Researcher: The target is an anti-sigma factor antagonist from Micromonospora, and the binder is a nanobody, numbered sequentially along its chain.

Target: MGQHSDRFHVEITVGDQVVDVRAVGEIDIATVGSFRAALWAAPARPLLRLDLSGVRVLSAAAVRTLIAAHLRVRARGGELVLVDPDPVVARVLRAAGLHRVLPVRQSATVATAGVTELVPA

Starting design: QVQLVESGGGLVQAGGSLRLSCAASGSISSIYTMGWYRQAPGKQRDFLAVIVGENITVYADSVKGRFTISRDNAKNTAYLQMNSLKVEDTAVYYCAAKLTEYDISPYWGQGTQVTVSS

Predicted structure:
């Protein structure tokens, strides 16, 4: 049970319409329990936004947890959105087919302008 | 089979602090989560904070930075440290606990009144 903050931590903030989750580090068999616990602890809101930009490792156990979280959020009337996975994590999500089940977004397409053809704001 | 008893409420001036406690008793081998909610007159019960284990915490935007949840698992007790209190924090504060992640509904305490005067 020790502290896992150096390998993995999660910050959750609950607004009126959005639960913002920022995950940082490695989500593998040793840390996925903490990740799941945090997701399950948050109250239901219309949107659960999970920021993956700080996630370095997304294991198969983590993918299964995301699927379970998706189903639970939908059952409670909300939507789970994954935001800003780095290319390695995005590849894992695509290989698992998760992009077909729930939205995967890059926040830069809205806030910071295009990486390829858009002008910086 | 599980009872939650809140304590530490009372009257405090705006800007002040209070520390709430919630002791869980009964047939308990472990507690998955402990959390705090509040209900002001005429309003729905609002989520404030929840803690899983000793270090996974979730806060409502309205109280983040002012309120801190903690727990003592050996005593099956959760705490809510409330700083920089405002008149709008006046409410009945409820403790909630789930024994397992599969619990559909939490166990609830009966509540403790917090009144913040200007």
């Amino acid at each position: 049970m020790g502290q896992h903050s150096d390998r993995f931590h999660v910050e959750i903030t609950v607004g009126d319409q959005v639960v913002d989750v920022r995950a940082v580090g490695e989500i593998d068999i040793a840390t996925v329990g903490s990740f799941r616990a945090a997701l399950w602890a948050a109250p239901a809101r219309p949107l659960l936004r999970l920021d993956l930009s700080g996630v370095r490792v997304l294991s198969a156990a983590a993918v299964r947890t995301l699927i379970a979280a998706h189903l639970r959020v939908r059952a409670r009337g909300g939507e789970l959105v994954l935001v800003d996975p780095d290319p390695v994590v995005a590849r894992v999500l695509r290989a698992a087919g998760l992009h077909r089940v729930l939205p995967v977004r890059q926040s830069a397409t809205v806030a910071t302008a295009g990486v390829t053809e858009l002008v910086p704001a | 089979q599980v009872q939650l008893v809140e304590s530490g409420g009372g009257l405090v001036q705006a800007g002040g602090s209070l520390r709430l406690s919630c002791a869980a008793s009964g047939s308990i081998s472990s507690i998955y989560t402990m959390g705090w909610y509040r209900q002001a007159p005429g309003k729905q019960r609002d989520f404030l904070a929840v803690i899983v284990g000793e270090n996974i915490t979730v806060y409502a935007d309205s109280v983040k930075g002012r309120f801190t949840i903690s727990r003592d698992n050996a005593k099956n007790t959760a705490y809510l440290q409330m700083n920089s209190l405002k008149v709008e924090d006046t409410a009945v504060y409820y403790c909630a606990a789930k024994l397992t992640e599969y619990d559909i509904s939490p166990y609830w305490g009966q509540g403790t009144q917090v009144t913040v005067s200007s």

How does it sit?

Modeller: All structures and binding effects here are computed estimates that experiments would have to confirm. The binder's CDR2 loop rests against a target helix and strand. Its Val50, Val52 and Ile56, with Tyr32 of CDR1, cover the helix at Ser34, Ala37, Ala38 and Ala41. On the strand, binder Val58 meets Ile12, while Tyr59 and Asp61 form backbone hydrogen bonds with Val14. In CDR3, Glu101 makes a salt bridge with target Arg36.

Researcher: I'll name edits by binder residue, each against the reference, our best design so far. With isoleucine in place of Val58 and aspartate in place of Glu101, does it bind more or less avidly?

Modeller: Far more avidly, in the prediction, so this becomes the reference. Ile58 keeps target Ile12 and also reaches Ala41 and Ala42, plausibly filling hydrophobic space between strand and helix. Asp101 preserves the salt bridge. Binder Tyr32 gains a hydrogen bond to the Ala37 backbone, while Val50 loosens from Ala41. Neither edit is tested alone.

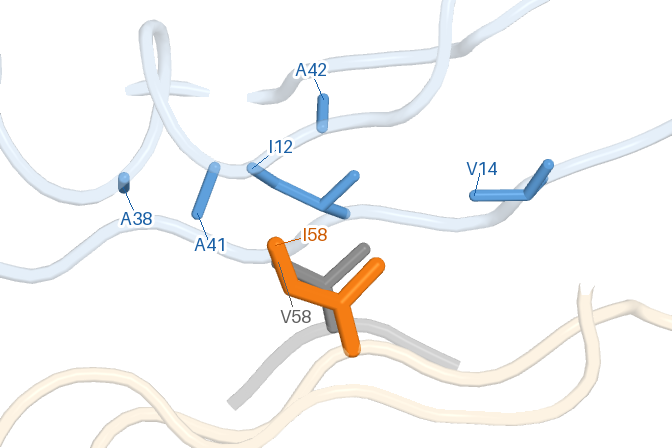
Isoleucine in place of Val58 near Ile12, Ala41 and Ala42, with the old side chain gray, the new one orange and target residues blue. In every panel, a dashed line is a polar contact in that particular model; a bond that most other predictions lack is treated as absent in the text.

Researcher: Does it hurt to put tryptophan in place of Tyr32, threonine in place of Ile58 and tryptophan in place of Tyr59?

Modeller: Yes, predicted binding suffers badly, and the reference stays. No reliable pose emerges. Threonine would put a hydroxyl among the target's nonpolar Ile12, Ala41 and Ala42, and the tryptophans add bulk, but any of these could be responsible.

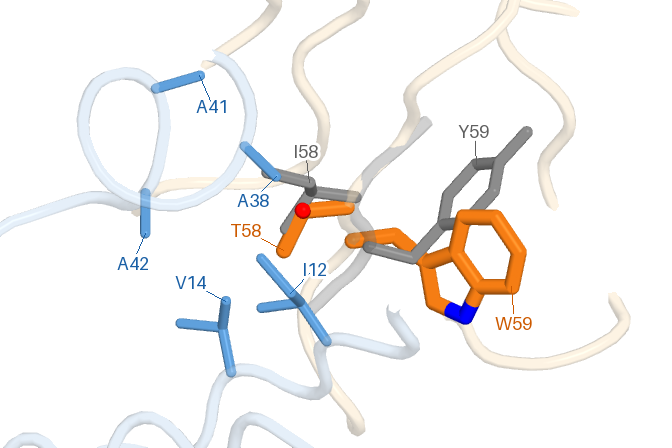
Threonine at 58 and tryptophan at 59, laid onto the earlier pose near target Ile12, Val14 and Ala41.

Researcher: Is the effect of tyrosine in place of Val52 and leucine in place of Ile58 positive, negative or null?

Modeller: Strongly negative, as modelled, with no trustworthy placement. Val52 lies against target Ala37 and Ala41, where a large ring may not fit. Leucine stays hydrophobic but branches differently from isoleucine, which could also matter.

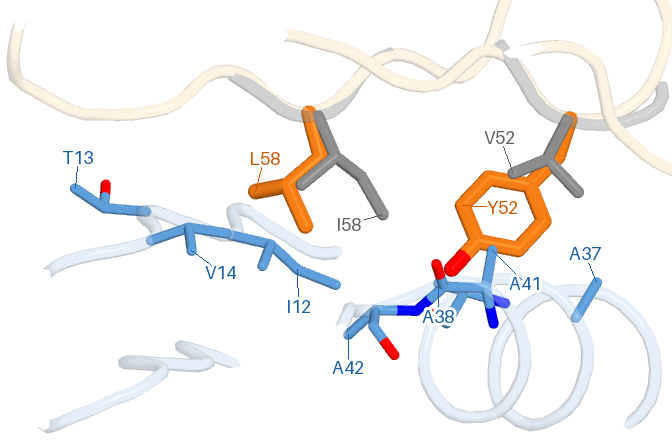
Leucine at 58 and tyrosine at 52, overlaid on the earlier pose beside target Ile12, Ala37 and Ala41.

Researcher: Is binding tighter or weaker with glutamate in place of Tyr32 and isoleucine in place of Val52?

Modeller: Much weaker, by prediction. Ile52 retains the contacts with target Ala37 and Ala41, but Glu32 loses tyrosine's hydrogen bond to Ala37 and finds no steady partner. That makes glutamate the likelier cause in this pose.

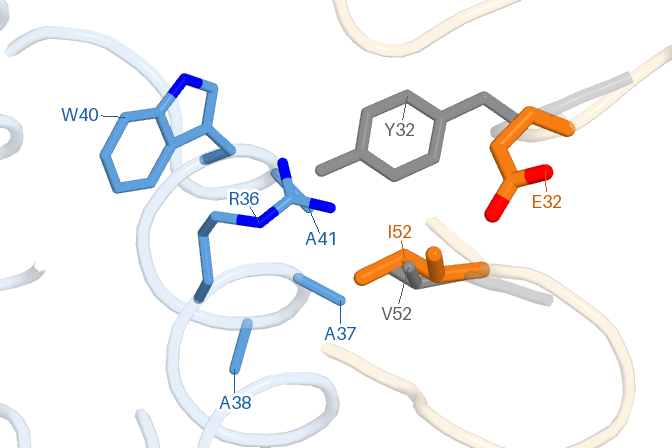
Isoleucine at 52 and glutamate at 32, with target Arg36, Ala37 and Ala41.

Researcher: Do phenylalanine in place of Tyr32, alanine in place of Val50 and threonine in place of Ile58 harm binding?

Modeller: Yes, the computed loss is large, and the pose is uncertain. Phenylalanine lacks tyrosine's hydrogen-bonding hydroxyl, alanine shrinks a residue that only grazes target Ala41, and threonine again makes position 58 more polar. Their shares can't be separated.

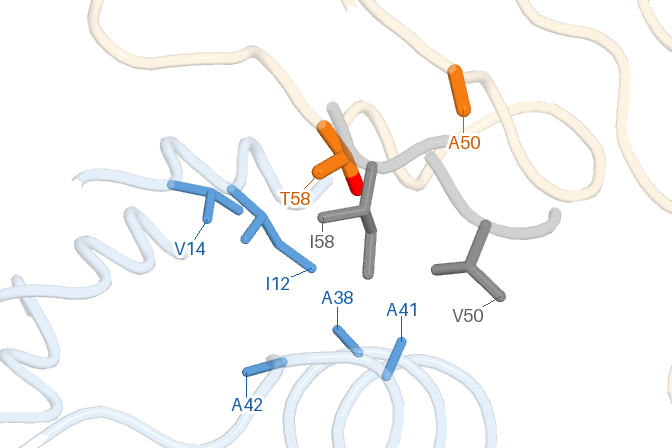
Threonine at 58 and alanine at 50, with target Ile12, Ala41 and Ala42.

Researcher: What is the effect of isoleucine in place of Val52 together with valine in place of Ile56?

Modeller: Positive for predicted affinity, and this is the new reference. The pose shifts. Val56 touches target Val10 and Ser34 as well as Ala38, while Ile52 only brushes Ala41. Binder Asn55 now lies against His9 and hydrogen-bonds to the backbone of Phe8 and Val10. Tyr32 gives up its hydrogen bond, and binder Phe47 leaves Val14 and Pro43. The smaller valine may let CDR2 settle along the target strand, though both edits could contribute.

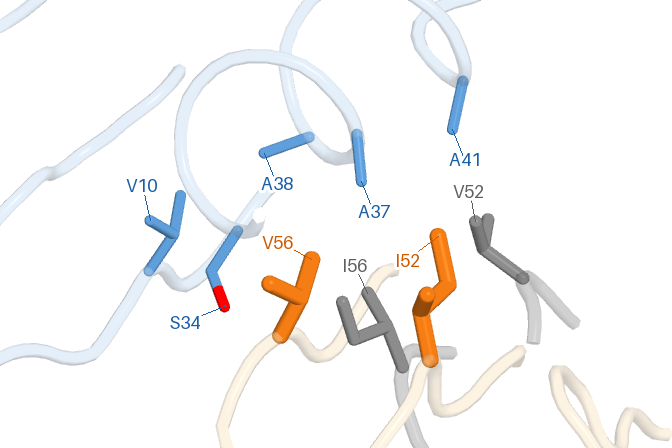
Valine at 56 and isoleucine at 52, with target Val10, Ser34, Ala38 and Ala41.

Researcher: Does it bind more or less avidly with valine in place of Ile52 and serine in place of Asn55?

Modeller: Far less avidly, the prediction says. Ser55 merely skims target Gln3, losing asparagine's hydrogen bonds to Phe8, Val10 and Ser34. As the pose moves, binder Thr57 loses its backbone bonds to Val10 and Ile12, although Phe47 regains its contacts. Val52 remains marginal, so I suspect Asn55 helps hold the strands together.

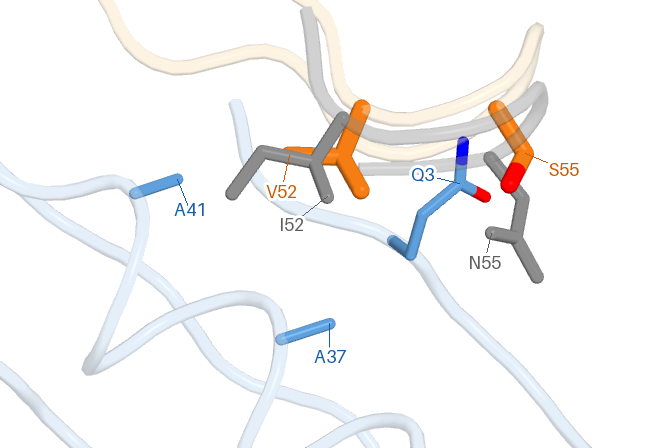
Serine at 55 and valine at 52 near target Gln3, Ala37 and Ala41, with the old binder laid onto the new pose.

Researcher: Does proline in place of Ile58, with arginine in place of Tyr59, hurt?

Modeller: Yes, severely in the model, which gives no dependable pose. In the reference, Ile58 rests on target Ile12, and Tyr59 pairs its backbone with Ile12 and Val14. Proline could distort that stretch, but arginine's part is unresolved here.

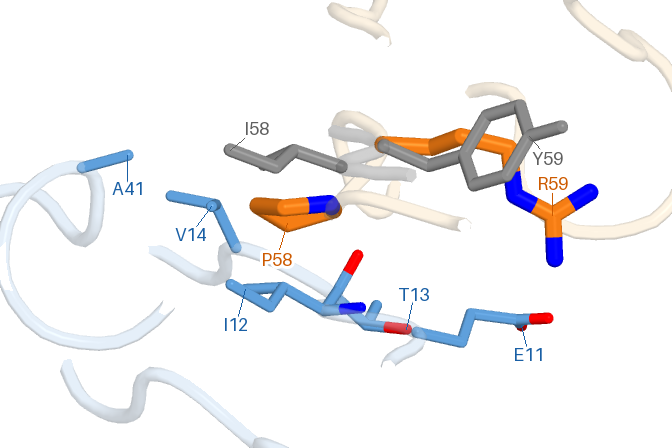
Proline at 58 and arginine at 59, placed on the earlier pose along target Glu11 to Val14.

Researcher: Positive, negative or null for arginine in place of Tyr32 and phenylalanine in place of Val56?

Modeller: Essentially null for predicted affinity, so the reference stands. The binder adopts a different pose, with Phe56 against target Phe8, His9 and Ser34 instead of Val10, Ser34 and Ala38. Position 32 makes only glancing contact before and after. The ring's new packing may offset what is lost.

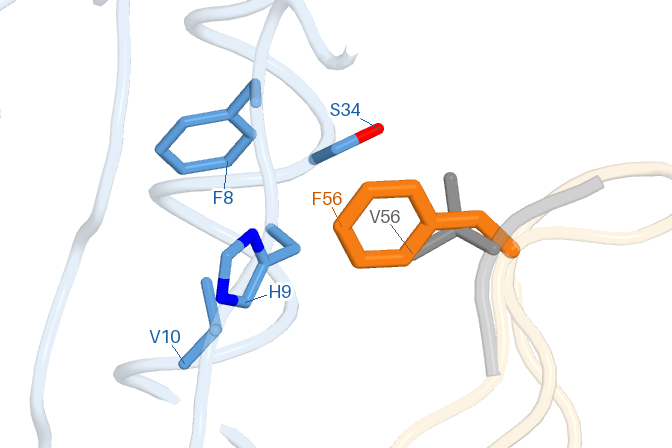
Phenylalanine at 56 near target Phe8, His9 and Ser34, with the old binder laid onto the new pose.

Researcher: Is it stronger or weaker with leucine in place of Asn55 and glycine in place of Thr57?

Modeller: Predicted to be much weaker. The pose shifts, yet both positions keep their backbone pairing. Leu55 touches target Phe8 and Ser34 but cannot make asparagine's side-chain hydrogen bonds to them. Glycine may also leave the binder strand too flexible.

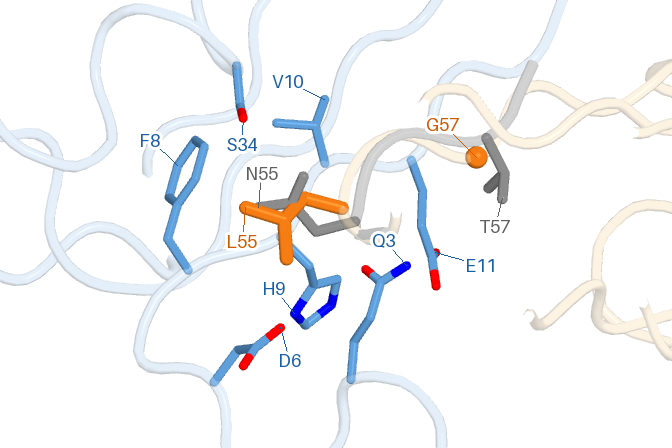
Leucine at 55 and glycine at 57, with target Phe8, Val10 and Ser34.

Researcher: Do alanine in place of Asn55 and phenylalanine in place of Val56 impair binding?

Modeller: Yes, the expected drop is large. Phe56 meets target Phe8 and Ser34, but Ala55 hardly reaches Gly2, and binder Thr57 comes unpaired in the shifted pose. Since phenylalanine is tolerated in a design that keeps Asn55, losing the asparagine is the likelier problem.

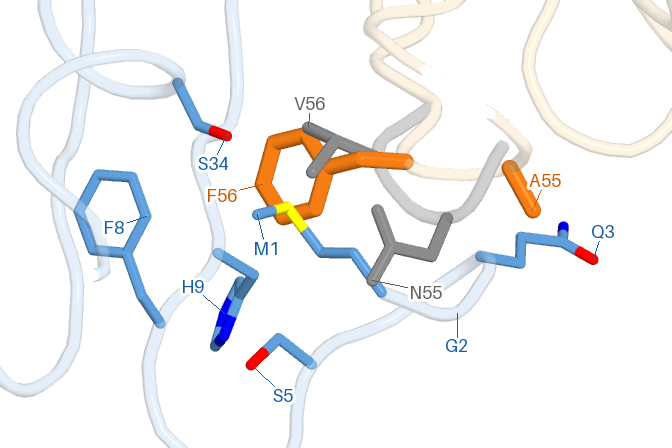
Phenylalanine at 56 and alanine at 55 near target Gly2, Phe8 and Ser34, with the old binder laid onto the new pose.

Researcher: Which way does affinity go with serine in place of Asn55 and methionine in place of Val56?

Modeller: Sharply down, as computed, and the binder has no convincing placement. Serine is probably too short to reproduce asparagine's hydrogen bonds, while methionine brings a long, flexible chain to the site between target Val10 and Ala38.

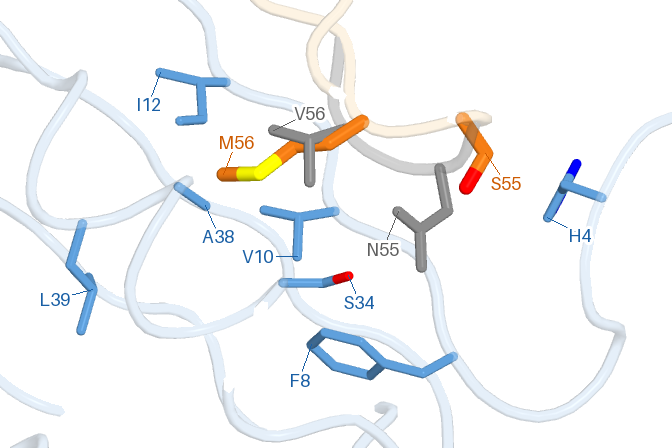
Serine at 55 and methionine at 56, set onto the earlier pose near target Phe8, Val10 and Ala38.

Researcher: More or less avid with valine in place of both Ile52 and Ile58?

Modeller: Far less, in the prediction, with no settled pose. Each edit removes just a methylene, beside target Ala41 and Ile12 respectively. Thinner hydrophobic packing may be the cause, though both valines are present in the starting design, so context seems to matter.

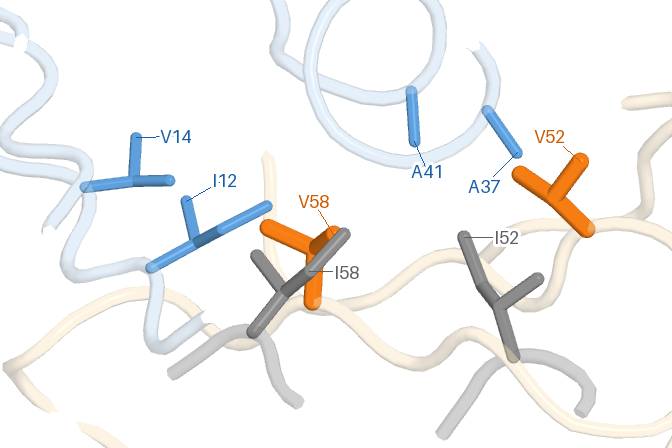
Valine at 58 and at 52, with target Ile12, Ala37 and Ala41.

Researcher: Does it hurt to have serine in place of Thr33 and aspartate in place of Glu54?

Modeller: No, it helps predicted binding, and both edits enter the reference. Position 33 has no steady target contact either way, and Asp54, like the glutamate, only grazes target Gln3 and His4. The contacts don't explain the gain.

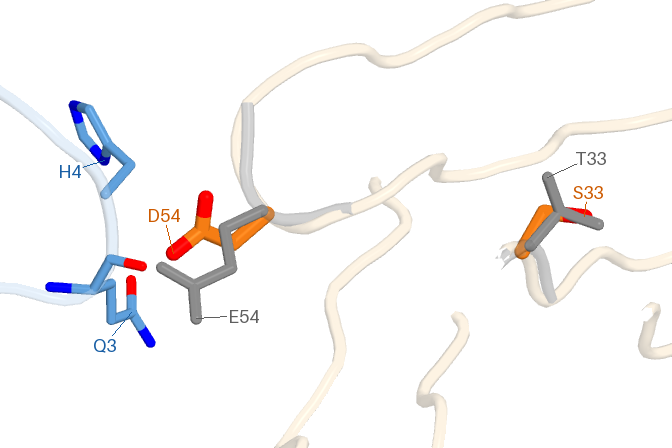
Aspartate at 54 and serine at 33, with target Gln3 and His4.

Researcher: What is the effect of proline in place of Ile52, threonine in place of Val56 and asparagine in place of Thr57?

Modeller: Very negative, as modelled, and no pose is credible. Proline constrains the backbone, threonine adds polarity against target Ala38, and asparagine favors strand geometry less than the Thr57 that pairs with Val10 and Ile12. Any could unsettle CDR2.

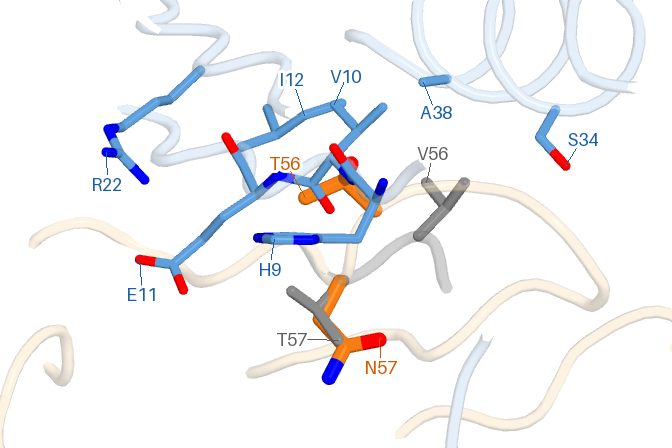
Threonine at 56 and asparagine at 57, laid onto the earlier pose near target Val10, Ile12 and Ala38.

Researcher: Is binding tighter or looser with alanine in place of Val56 and asparagine in place of Tyr59?

Modeller: Much looser, by prediction. Ala56 scarcely reaches target Val10, Ser34 and Ala38. Asn59 keeps the backbone pairing and adds a hydrogen bond to Ile12, but loses tyrosine's contact with Glu11. Too little side chain at 56 is a plausible explanation.

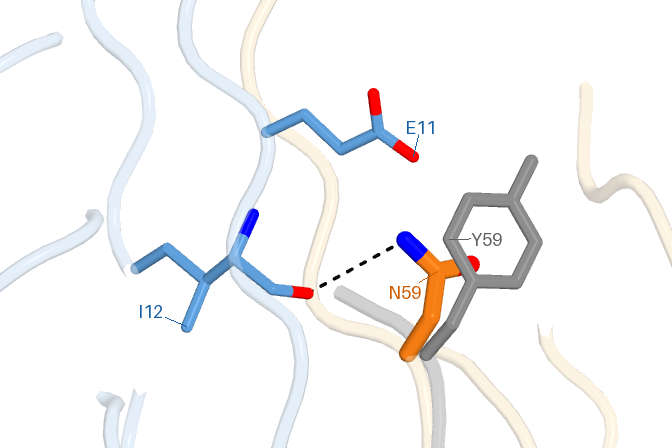
Asparagine at 59, with target Glu11 and Ile12.

Researcher: Do arginine in place of Tyr59, glutamate in place of Asp101 and lysine in place of Ile104 harm binding?

Modeller: No, predicted binding improves, making this the reference. Arg59 keeps the backbone bonds to target Ile12 and Val14, without tyrosine's packing on Glu11 or any salt bridge to it. Glu101 just brushes Arg36, Lys104 has no steady partner, and binder Asp61 moves its packing from Val14 and Gly15 to Thr13. None of this clearly explains the gain. It does suggest that proline was the trouble when Arg59 accompanied Pro58.

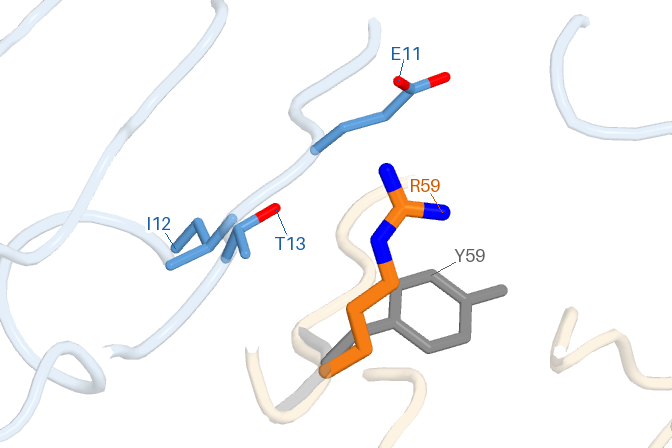
Arginine at 59, with target Glu11, Ile12 and Thr13.

Researcher: Is histidine in place of Val56, with proline in place of Arg59, positive, negative or null?

Modeller: Strongly negative in the prediction, with no reliable pose. Proline lacks the backbone NH used in strand pairing, so it probably disrupts the link to target Ile12 and Val14. Histidine also puts a polar ring where valine meets Val10 and Ala38.

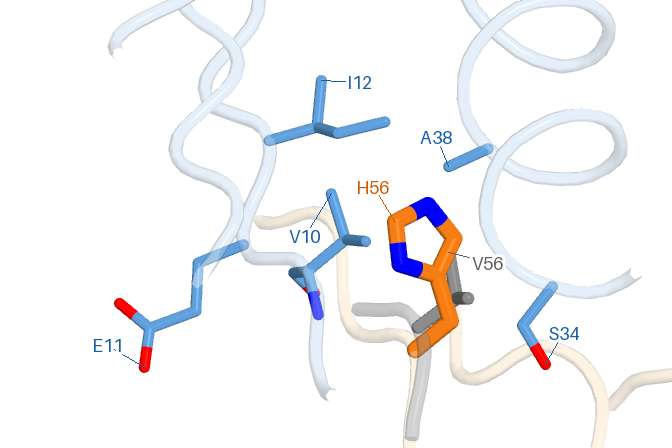
Histidine at 56 and proline at 59, overlaid on the earlier pose near target Val10, Ile12 and Ala38.

Researcher: Which design is best overall?

Modeller: The one that adds Arg59, Glu101 and Lys104 to the retained Ser33, Ile52, Asp54, Val56 and Ile58. It is predicted to bind far better than the start, and its modelled interface is confident.

Final design: QVQLVESGGGLVQAGGSLRLSCAASGSISSIYSMGWYRQAPGKQRDFLAVIIGDNVTIRADSVKGRFTISRDNAKNTAYLQMNSLKVEDTAVYYCAAKLTEYDKSPYWGQGTQVTVSS

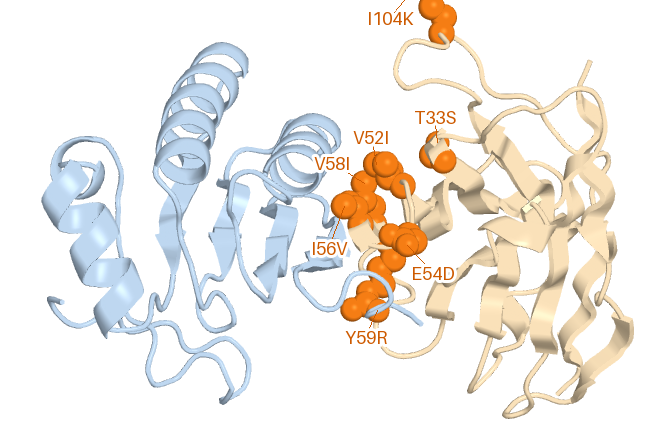
The whole final complex, with the target pale blue, the binder pale orange and side chains that differ from the start as orange spheres.

Researcher: What does this target want from a binder?

Modeller: The predictions favor a CDR2 that pairs with the target strand from Val10 to Val14, through the backbones of binder Asn55, Thr57, Arg59 and Asp61, with Lys64 resting on target Thr13. They favor asparagine at 55, hydrogen-bonding to target Phe8 and Ser34. Position 56 suits a compact hydrophobic valine against Val10, Ser34 and Ala38, and 58 suits isoleucine between Ile12 and Ala41, with isoleucine also retained at 52. Position 59 accepts tyrosine or arginine, apparently working mainly through its backbone.

They disfavor replacing Asn55, putting proline or glycine in the pairing stretch, and making 56 or 58 polar or smaller than those choices. Because the edits come in combinations, these preferences are inferences.